# Side-chain replacements in an antibody Fv modelled against a DUF5640 protein

A tyrosine on a loop of the target, a DUF5640 domain-containing protein from Flavobacteriaceae, lay between the heavy and light chains of the starting antibody Fv and contacted both. Around it, the site offered a glutamine, several hydrophobic side chains and a scattering of charges.

Target sequence: MNKTLILILTLLPLISFGQHLKYCESAKQVESYLSGQWRENNAESKTVYKYWFTKGKGHLSESEISENGEELIELEVQPFVEIIKYDGGFKIKFIYQYETWISELKYLNSSKLVLKRNGVETEFYKLYK

Starting Fv: VH: QVQLQESGPGLVKPSETLSLTCTVSGFSLDVDTLHWVRQAPGKGLEWLGVIFSTGSTFYNTPFTSRLTISVDTSKNQFSLKLSSVTAADTAVYYCARVGDEGKIHWGQGTLVTVSS VL: EIVLTQSPDFQSVTPKEKVTITCRASQSVRNYLHWYQQKPDQSPKLLIKHANTLQSGIPSRFSGSGSGTDFTLTINSLEAEDAATYYCQQFYSRITTFGQGTKLEIK

Folding the sequences together gives this model.
Amino acid sequence: MNKTLILILTLLPLISFGQHLKYCESAKQVESYLSGQWRENNAESKTVYKYWFTKGKGHLSESEISENGEELIELEVQPFVEIIKYDGGFKIKFIYQYETWISELKYLNSSKLVLKRNGVETEFYKLYK
Amino acid sequence: QVQLQESGPGLVKPSETLSLTCTVSGFSLDVDTLHWVRQAPGKGLEWLGVIFSTGSTFYNTPFTSRLTISVDTSKNQFSLKLSSVTAADTAVYYCARVGDEGKIHWGQGTLVTVSS
Amino acid sequence: EIVLTQSPDFQSVTPKEKVTITCRASQSVRNYLHWYQQKPDQSPKLLIKHANTLQSGIPSRFSGSGSGTDFTLTINSLEAEDAATYYCQQFYSRITTFGQGTKLEIK
Repeated sequence: MNKTLILILTLLPLISFGQHLKYCESAKQVESYLSGQWRENNAESKTVYKYWFTKGKGHLSESEISENGEELIELEVQPFVEIIKYDGGFKIKFIYQYETWISELKYLNSSKLVLKRNGVETEFYKLYK
Repeated sequence: QVQLQESGPGLVKPSETLSLTCTVSGFSLDVDTLHWVRQAPGKGLEWLGVIFSTGSTFYNTPFTSRLTISVDTSKNQFSLKLSSVTAADTAVYYCARVGDEGKIHWGQGTLVTVSS
Repeated sequence: EIVLTQSPDFQSVTPKEKVTITCRASQSVRNYLHWYQQKPDQSPKLLIKHANTLQSGIPSRFSGSGSGTDFTLTINSLEAEDAATYYCQQFYSRITTFGQGTKLEIK
């Protein structure tokens, strides 16, 4: 894997998307865009993240892509998801049994998601199925 | 500073229902999950179940027919009811709260003895 | 049910020595594993979260390692106050389980 290419890609998206949350003014709009399946923009990641919302209750499931690439193996971990609106935008709270964390929603549209936690930004791309 | 306080009778007769309350207080009153864990005298920790802020519950397999965990959000009180108790249910019962950034706060525990 | 098996069950140790406690899961729990310390007549205290992350306020002589099925808690230079029972806990499954415990005593 070309380390130089990965660095360039990560820098470009950060610079390009620092202000692109323009279509999400409500938690319901965030729910709409977030719903669906996502992968981390990281070639080493095998995890597929699925979000869905039912009557304002958010859910996340994680699945791993099998070694032969033909199946998704759903993991038992299924946190609840909460969208928190604040003056500076939105945060996403993930509620696991023995852990919770909050990520800042840095970017979201129909195909791209960026979450920030502890100073680290993670980019995801949406899967079409 | 978050504080948890278990309360309830220390002695319960066999076949009756063990009933405990966990009251959560402190600066942050948001509770993402609340767990009940018990420890028989001289034994290890045994997880009983969890209630999420959404109201969903999950119970350990041996307890699914006897255990009810509930919440009264207006009082920040969580309840445990364990029906049809036997001497094997004698233990120290803990509530444990998980909140902001995965911080875990444990109550001090309360001993419940099941005896005639 | 995911069973966690700790080793050893009991160890008598000398201060300043390095102590290693293992936890083996019956199936992968990835890094969804916590370590707790419990002293007599006290509630458990979180030491290590997510297999290797030291909880705030815990002395740096404690460390955790491993992922999947094999995990290790290490105390690099044992102090007398570390005499306690130690538990691993997996929270990968909706049915959370604890290991049976490892009791450390000071010689």

All structures and effects on binding described here were predicted by computation, and none was measured. Numbering runs sequentially along each chain rather than following an antibody scheme. Binder residues are labelled heavy or light, and each variant was compared with the parent sequence, meaning the best design up to that point.

## 1. Heavy S56V

Heavy S56V, in CDR-H2, was predicted to be harmless. Serine and valine both rested against target F80, so exchanging a hydroxyl for a branched hydrophobic group brought no new partner. Elsewhere, the salt bridge from heavy E101 to target R117 disappeared without evident cost. The parent sequence was kept.

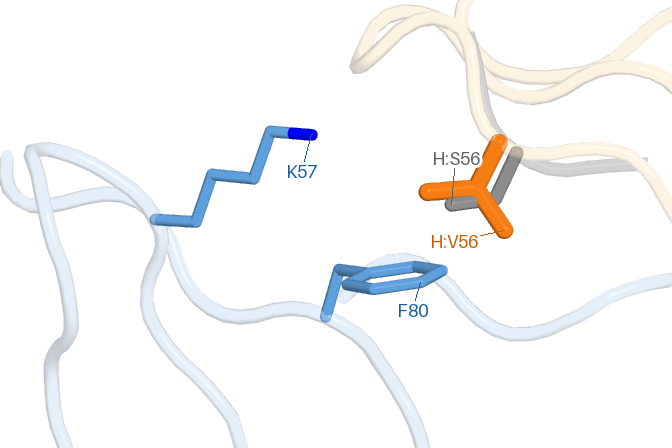
Heavy S56V beside target K57 and F80, with the old side chain in gray, the new one in orange and target residues in blue. Here and below, any dashes link polar atoms that lie close in one sampled model; the discussion ignores those that don't recur across predictions.

## 2. Heavy G102S

The CDR-H3 replacement heavy G102S was predicted to be neutral. The glycine had formed a backbone-to-backbone hydrogen bond with target T100; serine also bonded to that backbone and added contact with target E99. Heavy D100 gained a salt bridge to target K93, light H34 bonded to the backbone of target Y98, and light F91 reached target E99, while heavy E101 lost target R117. The extra contacts yielded no net advantage, and serine was not adopted.

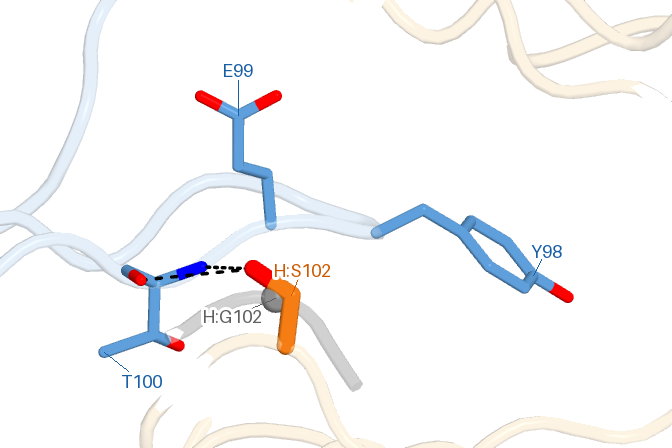
Heavy G102S with target Y98, E99 and T100.

## 3. Light Y92F

Light Y92F, in CDR-L3, was predicted to be harmful and was dropped. The tyrosine had lain against target L75 and V77, but the variant could not be placed reliably on the target. Because phenylalanine keeps the ring and lacks only the hydroxyl, that group probably contributed something beyond hydrophobic packing.

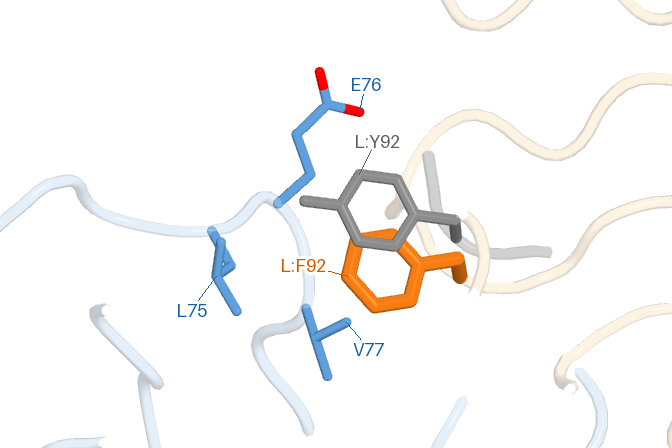
Light Y92F near target L75, E76 and V77.

## 4. Heavy V98Y + light T96S

Together, heavy V98Y + light T96S were predicted to be helpful. In CDR-H3, the new tyrosine contacted target Y98, as valine had. In CDR-L3, threonine had hydrogen-bonded to target Q97 and touched target Y98, whereas the smaller serine only grazed target Q97.

Heavy G99 gained a backbone hydrogen bond with target T100, light Y32 met target Y98, and light K49 formed a salt bridge with target E99. Heavy H35 stopped packing against target Y98, and light H50 let go of target E99. Enlarging one side chain while trimming another may have reseated the target loop, although neither replacement was tested alone. This variant became the parent sequence.

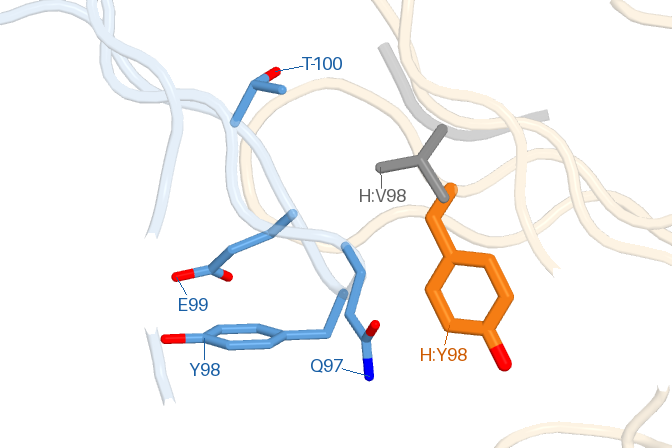
Heavy V98Y with target Q97, Y98, E99 and T100.

## 5. Heavy F52Y + heavy T54I + heavy Y98V + light S93T

The combination heavy F52Y + heavy T54I + heavy Y98V + light S93T was predicted to be helpful. In CDR-H2, heavy Y52 kept the ring's contacts with target F80, I95 and Q97 but left target Y96. Heavy I54 stayed on target F80 and exchanged a backbone hydrogen bond to target K57 for packing, plausibly along the lysine's hydrocarbon stem. Light T93, in CDR-L3, likewise packed against target E76 where serine had hydrogen-bonded.

The restored heavy V98 still touched target Y98, which gained hydrogen bonds from heavy H35 and W47 and packing from heavy H35. Light Y32 and H50 withdrew from that tyrosine, and light K49 lost its salt bridge. A large ring at heavy 98 thus appeared dispensable here, though the gain could not be assigned to one replacement. All four were carried forward.

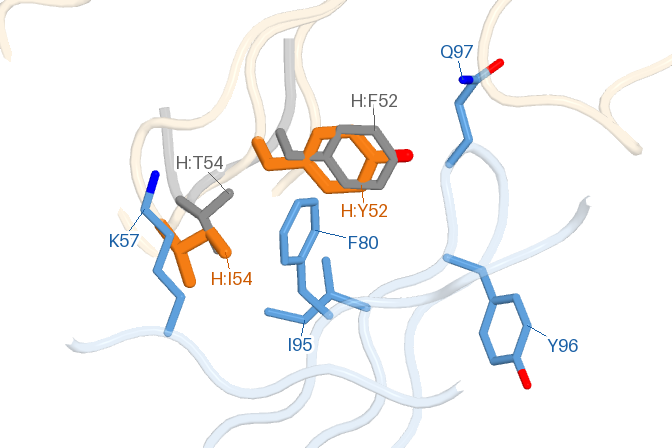
Heavy F52Y + heavy T54I with target K57, F80, I95, Y96 and Q97.

## 6. Heavy D100E

Lengthening a CDR-H3 acid through heavy D100E was predicted to be harmless. Aspartate had only brushed target T100, and glutamate made similarly faint contact with target T100 and I102. Keeping the same charge at such a peripheral position probably changed little, and the parent sequence stood.

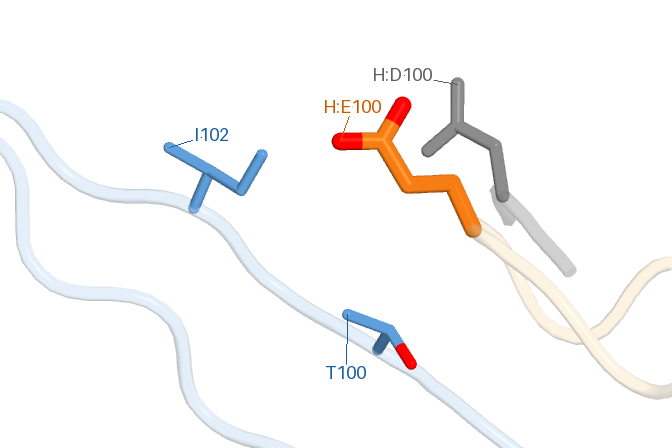
Heavy D100E near target T100 and I102.

## 7. Heavy V50Y

Heavy V50Y, in CDR-H2, was predicted to be very harmful. Valine had made only marginal contact with target Q97, yet no dependable bound arrangement emerged with tyrosine. Sparse contact need not mean spare room, and the bulky ring may have crowded the target loop or neighbouring binder residues. Valine was retained.

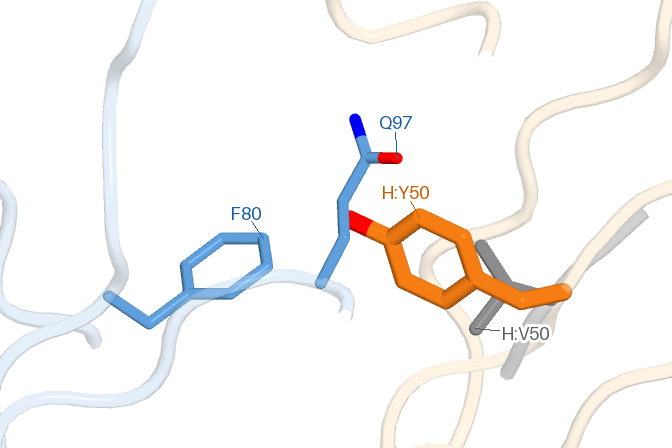
Heavy V50Y with target F80 and Q97.

## 8. Heavy H35L + heavy Y52M + heavy S56K + light R30Y

Heavy H35L + heavy Y52M + heavy S56K + light R30Y was predicted to be strongly harmful. Heavy H35, in CDR-H1, had packed against target Q97 and Y98 while hydrogen-bonding to the glutamine's backbone and to the tyrosine. Leucine, whose side chain cannot form such bonds, scarcely reached target Y98.

Heavy M52 kept its predecessor's packing partners. Heavy K56 stayed on target F80 but lost the serine's hydrogen bond to target K57, placing a like charge nearby. In CDR-L1, light Y30 retained target L75 but gave up the salt bridge to target E64. Heavy V31 also lost its backbone bond to target K93, and heavy I54 left target K57. The missing polar contacts offered a likely collective explanation, and the variant was discarded.

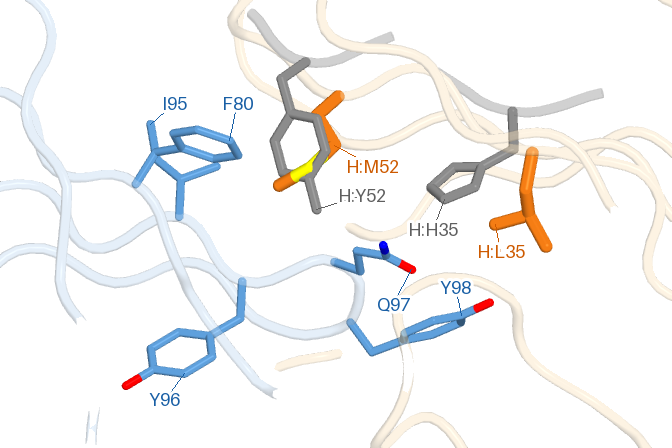
Heavy Y52M + heavy H35L with target F80, I95, Y96, Q97 and Y98.

## 9. Light Y92G + light S96G

The CDR-L3 pair light Y92G + light S96G was predicted to be very harmful. In the parent sequence, light Y92 covered target L75, E76 and V77, hydrogen-bonded to the backbone of target E76, and paired its own backbone with that of target V77. Glycine left only a trace of contact with target V77. Light G96 lost the serine's slight contacts with target Q97 and Y98.

Removing the ring was the more obvious loss, in keeping with variant 3, but the glycines may also have loosened the loop. Neither was kept.

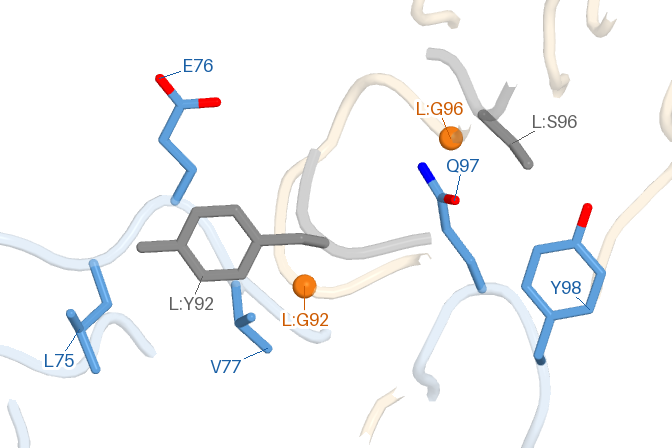
Light Y92G + light S96G with target L75, E76, V77, Q97 and Y98.

## 10. Heavy V50G + heavy Y52M + light R94Y + light S96N

A strongly harmful effect was predicted for heavy V50G + heavy Y52M + light R94Y + light S96N. Heavy G50 lost valine's faint touch on target Q97, but heavy M52 held target F80, I95 and Q97 and added target Y96. In CDR-L3, light Y94 preserved the arginine's hydrogen bonds to target Q78 and Q97, while light N96 bonded to target Q97 and packed against target Y98.

Elsewhere, heavy V31 lost its bond to target K93, heavy W47 its bond to target Y98, and light Y92 its contact with target L75. These mixed changes did not readily explain so large a decline. The parent sequence remained.

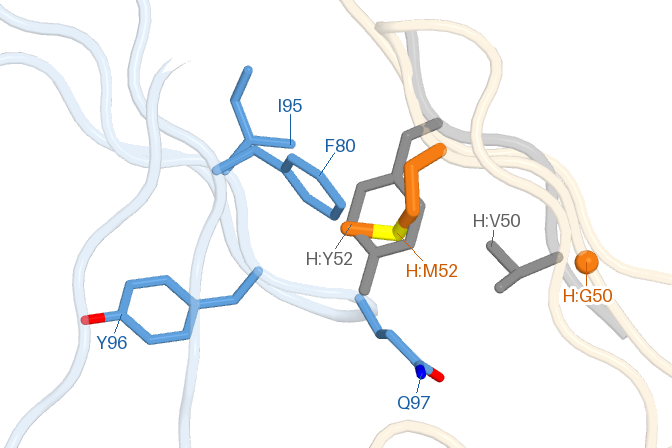
Heavy Y52M + heavy V50G with target F80, I95, Y96 and Q97.

## 11. Heavy F58Y

Heavy F58Y, in CDR-H2, was predicted to be harmless but was not carried forward. Either ring leaned on target F80, and the added hydroxyl found no bonding partner on the target, suggesting that the aromatic surface was what this position supplied.

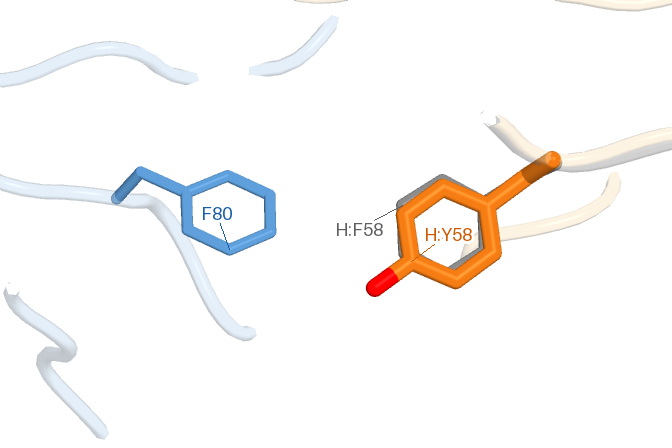
Heavy F58Y beside target F80.

## 12. Heavy D32G

Heavy D32G, in CDR-H1, was predicted to be helpful. Although the aspartate had formed a salt bridge with target K93 in the starting design, it had no lasting target contact in the parent sequence. Glycine lightly touched target I95 and T100. The backbone hydrogen bond to target K93 shifted from heavy V31 to heavy D30, and light Y92 stopped packing against target V77.

Shedding an unpaired charge or freeing the backbone may have let the loop settle, though the contacts did not establish a cause. The variant became the parent sequence.

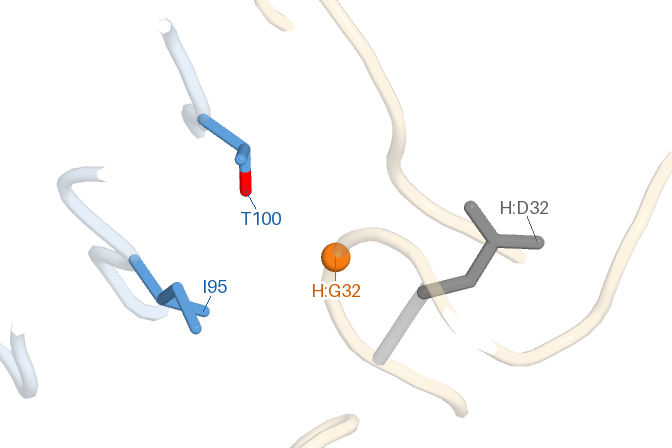
Heavy D32G near target I95 and T100.

## 13. Heavy G32V + heavy Y52F + heavy I54N + light S96T

Heavy G32V + heavy Y52F + heavy I54N + light S96T was predicted to be severely harmful. Heavy V32 packed against target I95 and light T96 against target Y98, where their predecessors had made only glancing contact. Heavy F52 and N54 kept the existing partners at their positions, while heavy E101 lost its backbone bond to target T100.

The contacts accounted poorly for the size of the effect. Added bulk at small positions, or a polar amide beside target F80, might have contributed. None of the replacements was retained.

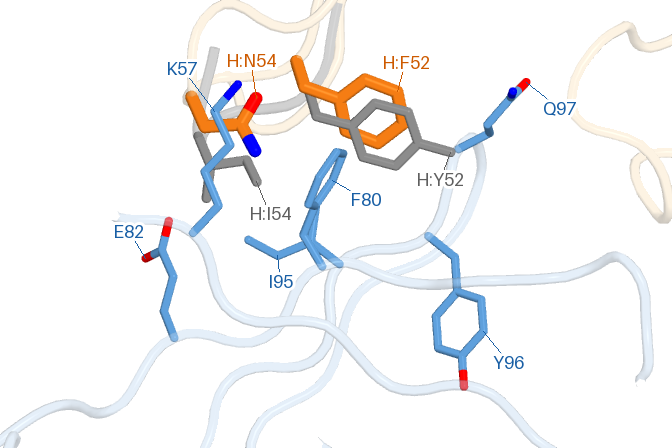
Heavy Y52F + heavy I54N with target K57, F80, E82, I95, Y96 and Q97.

## 14. Light Y32I

Light Y32I, in CDR-L1, was predicted to be very harmful. Tyrosine had rested on target V77, whereas isoleucine contacted target Y98. Light R30 gained a salt bridge to target E62, light Y92 regained packing with target V77, and light T93 made a backbone bond to target Q97. However, heavy H35 lost its hydrogen bonds to target Q97 and Y98, and heavy D30 its bond to target K93. The target may have shifted toward the light chain at the heavy chain's expense. Tyrosine was kept.

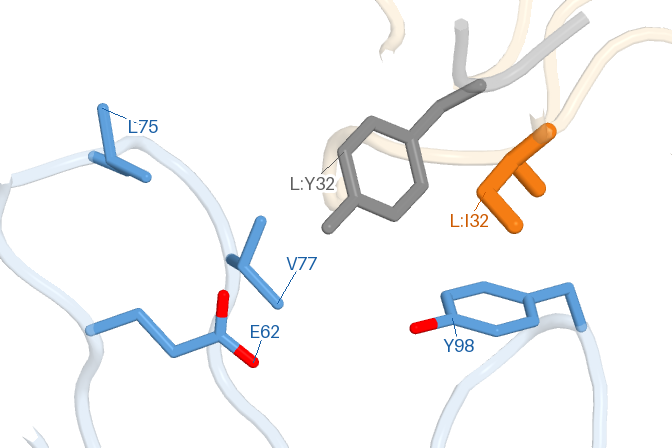
Light Y32I with target E62, L75, V77 and Y98.

## The resulting design

Variant 12 was the best overall, with a confidently modelled interface and a large predicted improvement over the start. It carried heavy D32G + heavy F52Y + heavy T54I + light S93T + light T96S.

Final Fv: VH: QVQLQESGPGLVKPSETLSLTCTVSGFSLDVGTLHWVRQAPGKGLEWLGVIYSIGSTFYNTPFTSRLTISVDTSKNQFSLKLSSVTAADTAVYYCARVGDEGKIHWGQGTLVTVSS VL: EIVLTQSPDFQSVTPKEKVTITCRASQSVRNYLHWYQQKPDQSPKLLIKHANTLQSGIPSRFSGSGSGTDFTLTINSLEAEDAATYYCQQFYTRISTFGQGTKLEIK

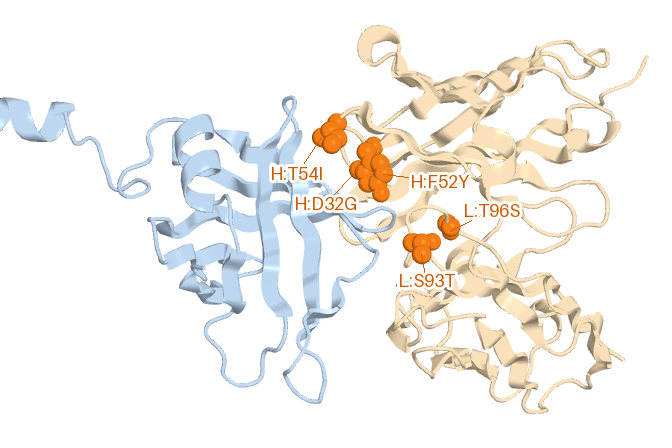
The whole final complex, with the target in pale blue, the binder in pale orange and side chains that differ from the start as orange spheres.

## What the predictions favored

The predictions favored surrounding target Y98 with packing from heavy V98, heavy I104, light H34 and light F91, and with hydrogen bonds from heavy H35, heavy W47 and light Q89. Heavy T33, heavy H35 and light R94 held the adjacent target Q97. Around target F80, the preferred combination had tyrosine at heavy 52 and isoleucine at heavy 54, with phenylalanine or tyrosine at heavy 58. Target L75 to V77 was best served by tyrosines at light 32 and 92, with light R30 pairing with target E64 nearby.

Glycine was favored at heavy 32, and serine at light 96 accompanied the gains without being tested alone. The clearest things to avoid were a bulky ring at heavy 50, loss of the hydroxyl at light 92 and isoleucine in place of the light 32 ring. Variants that stripped heavy H35 of its hydrogen bonds also fared poorly, and new contacts alone did not ensure better predicted binding.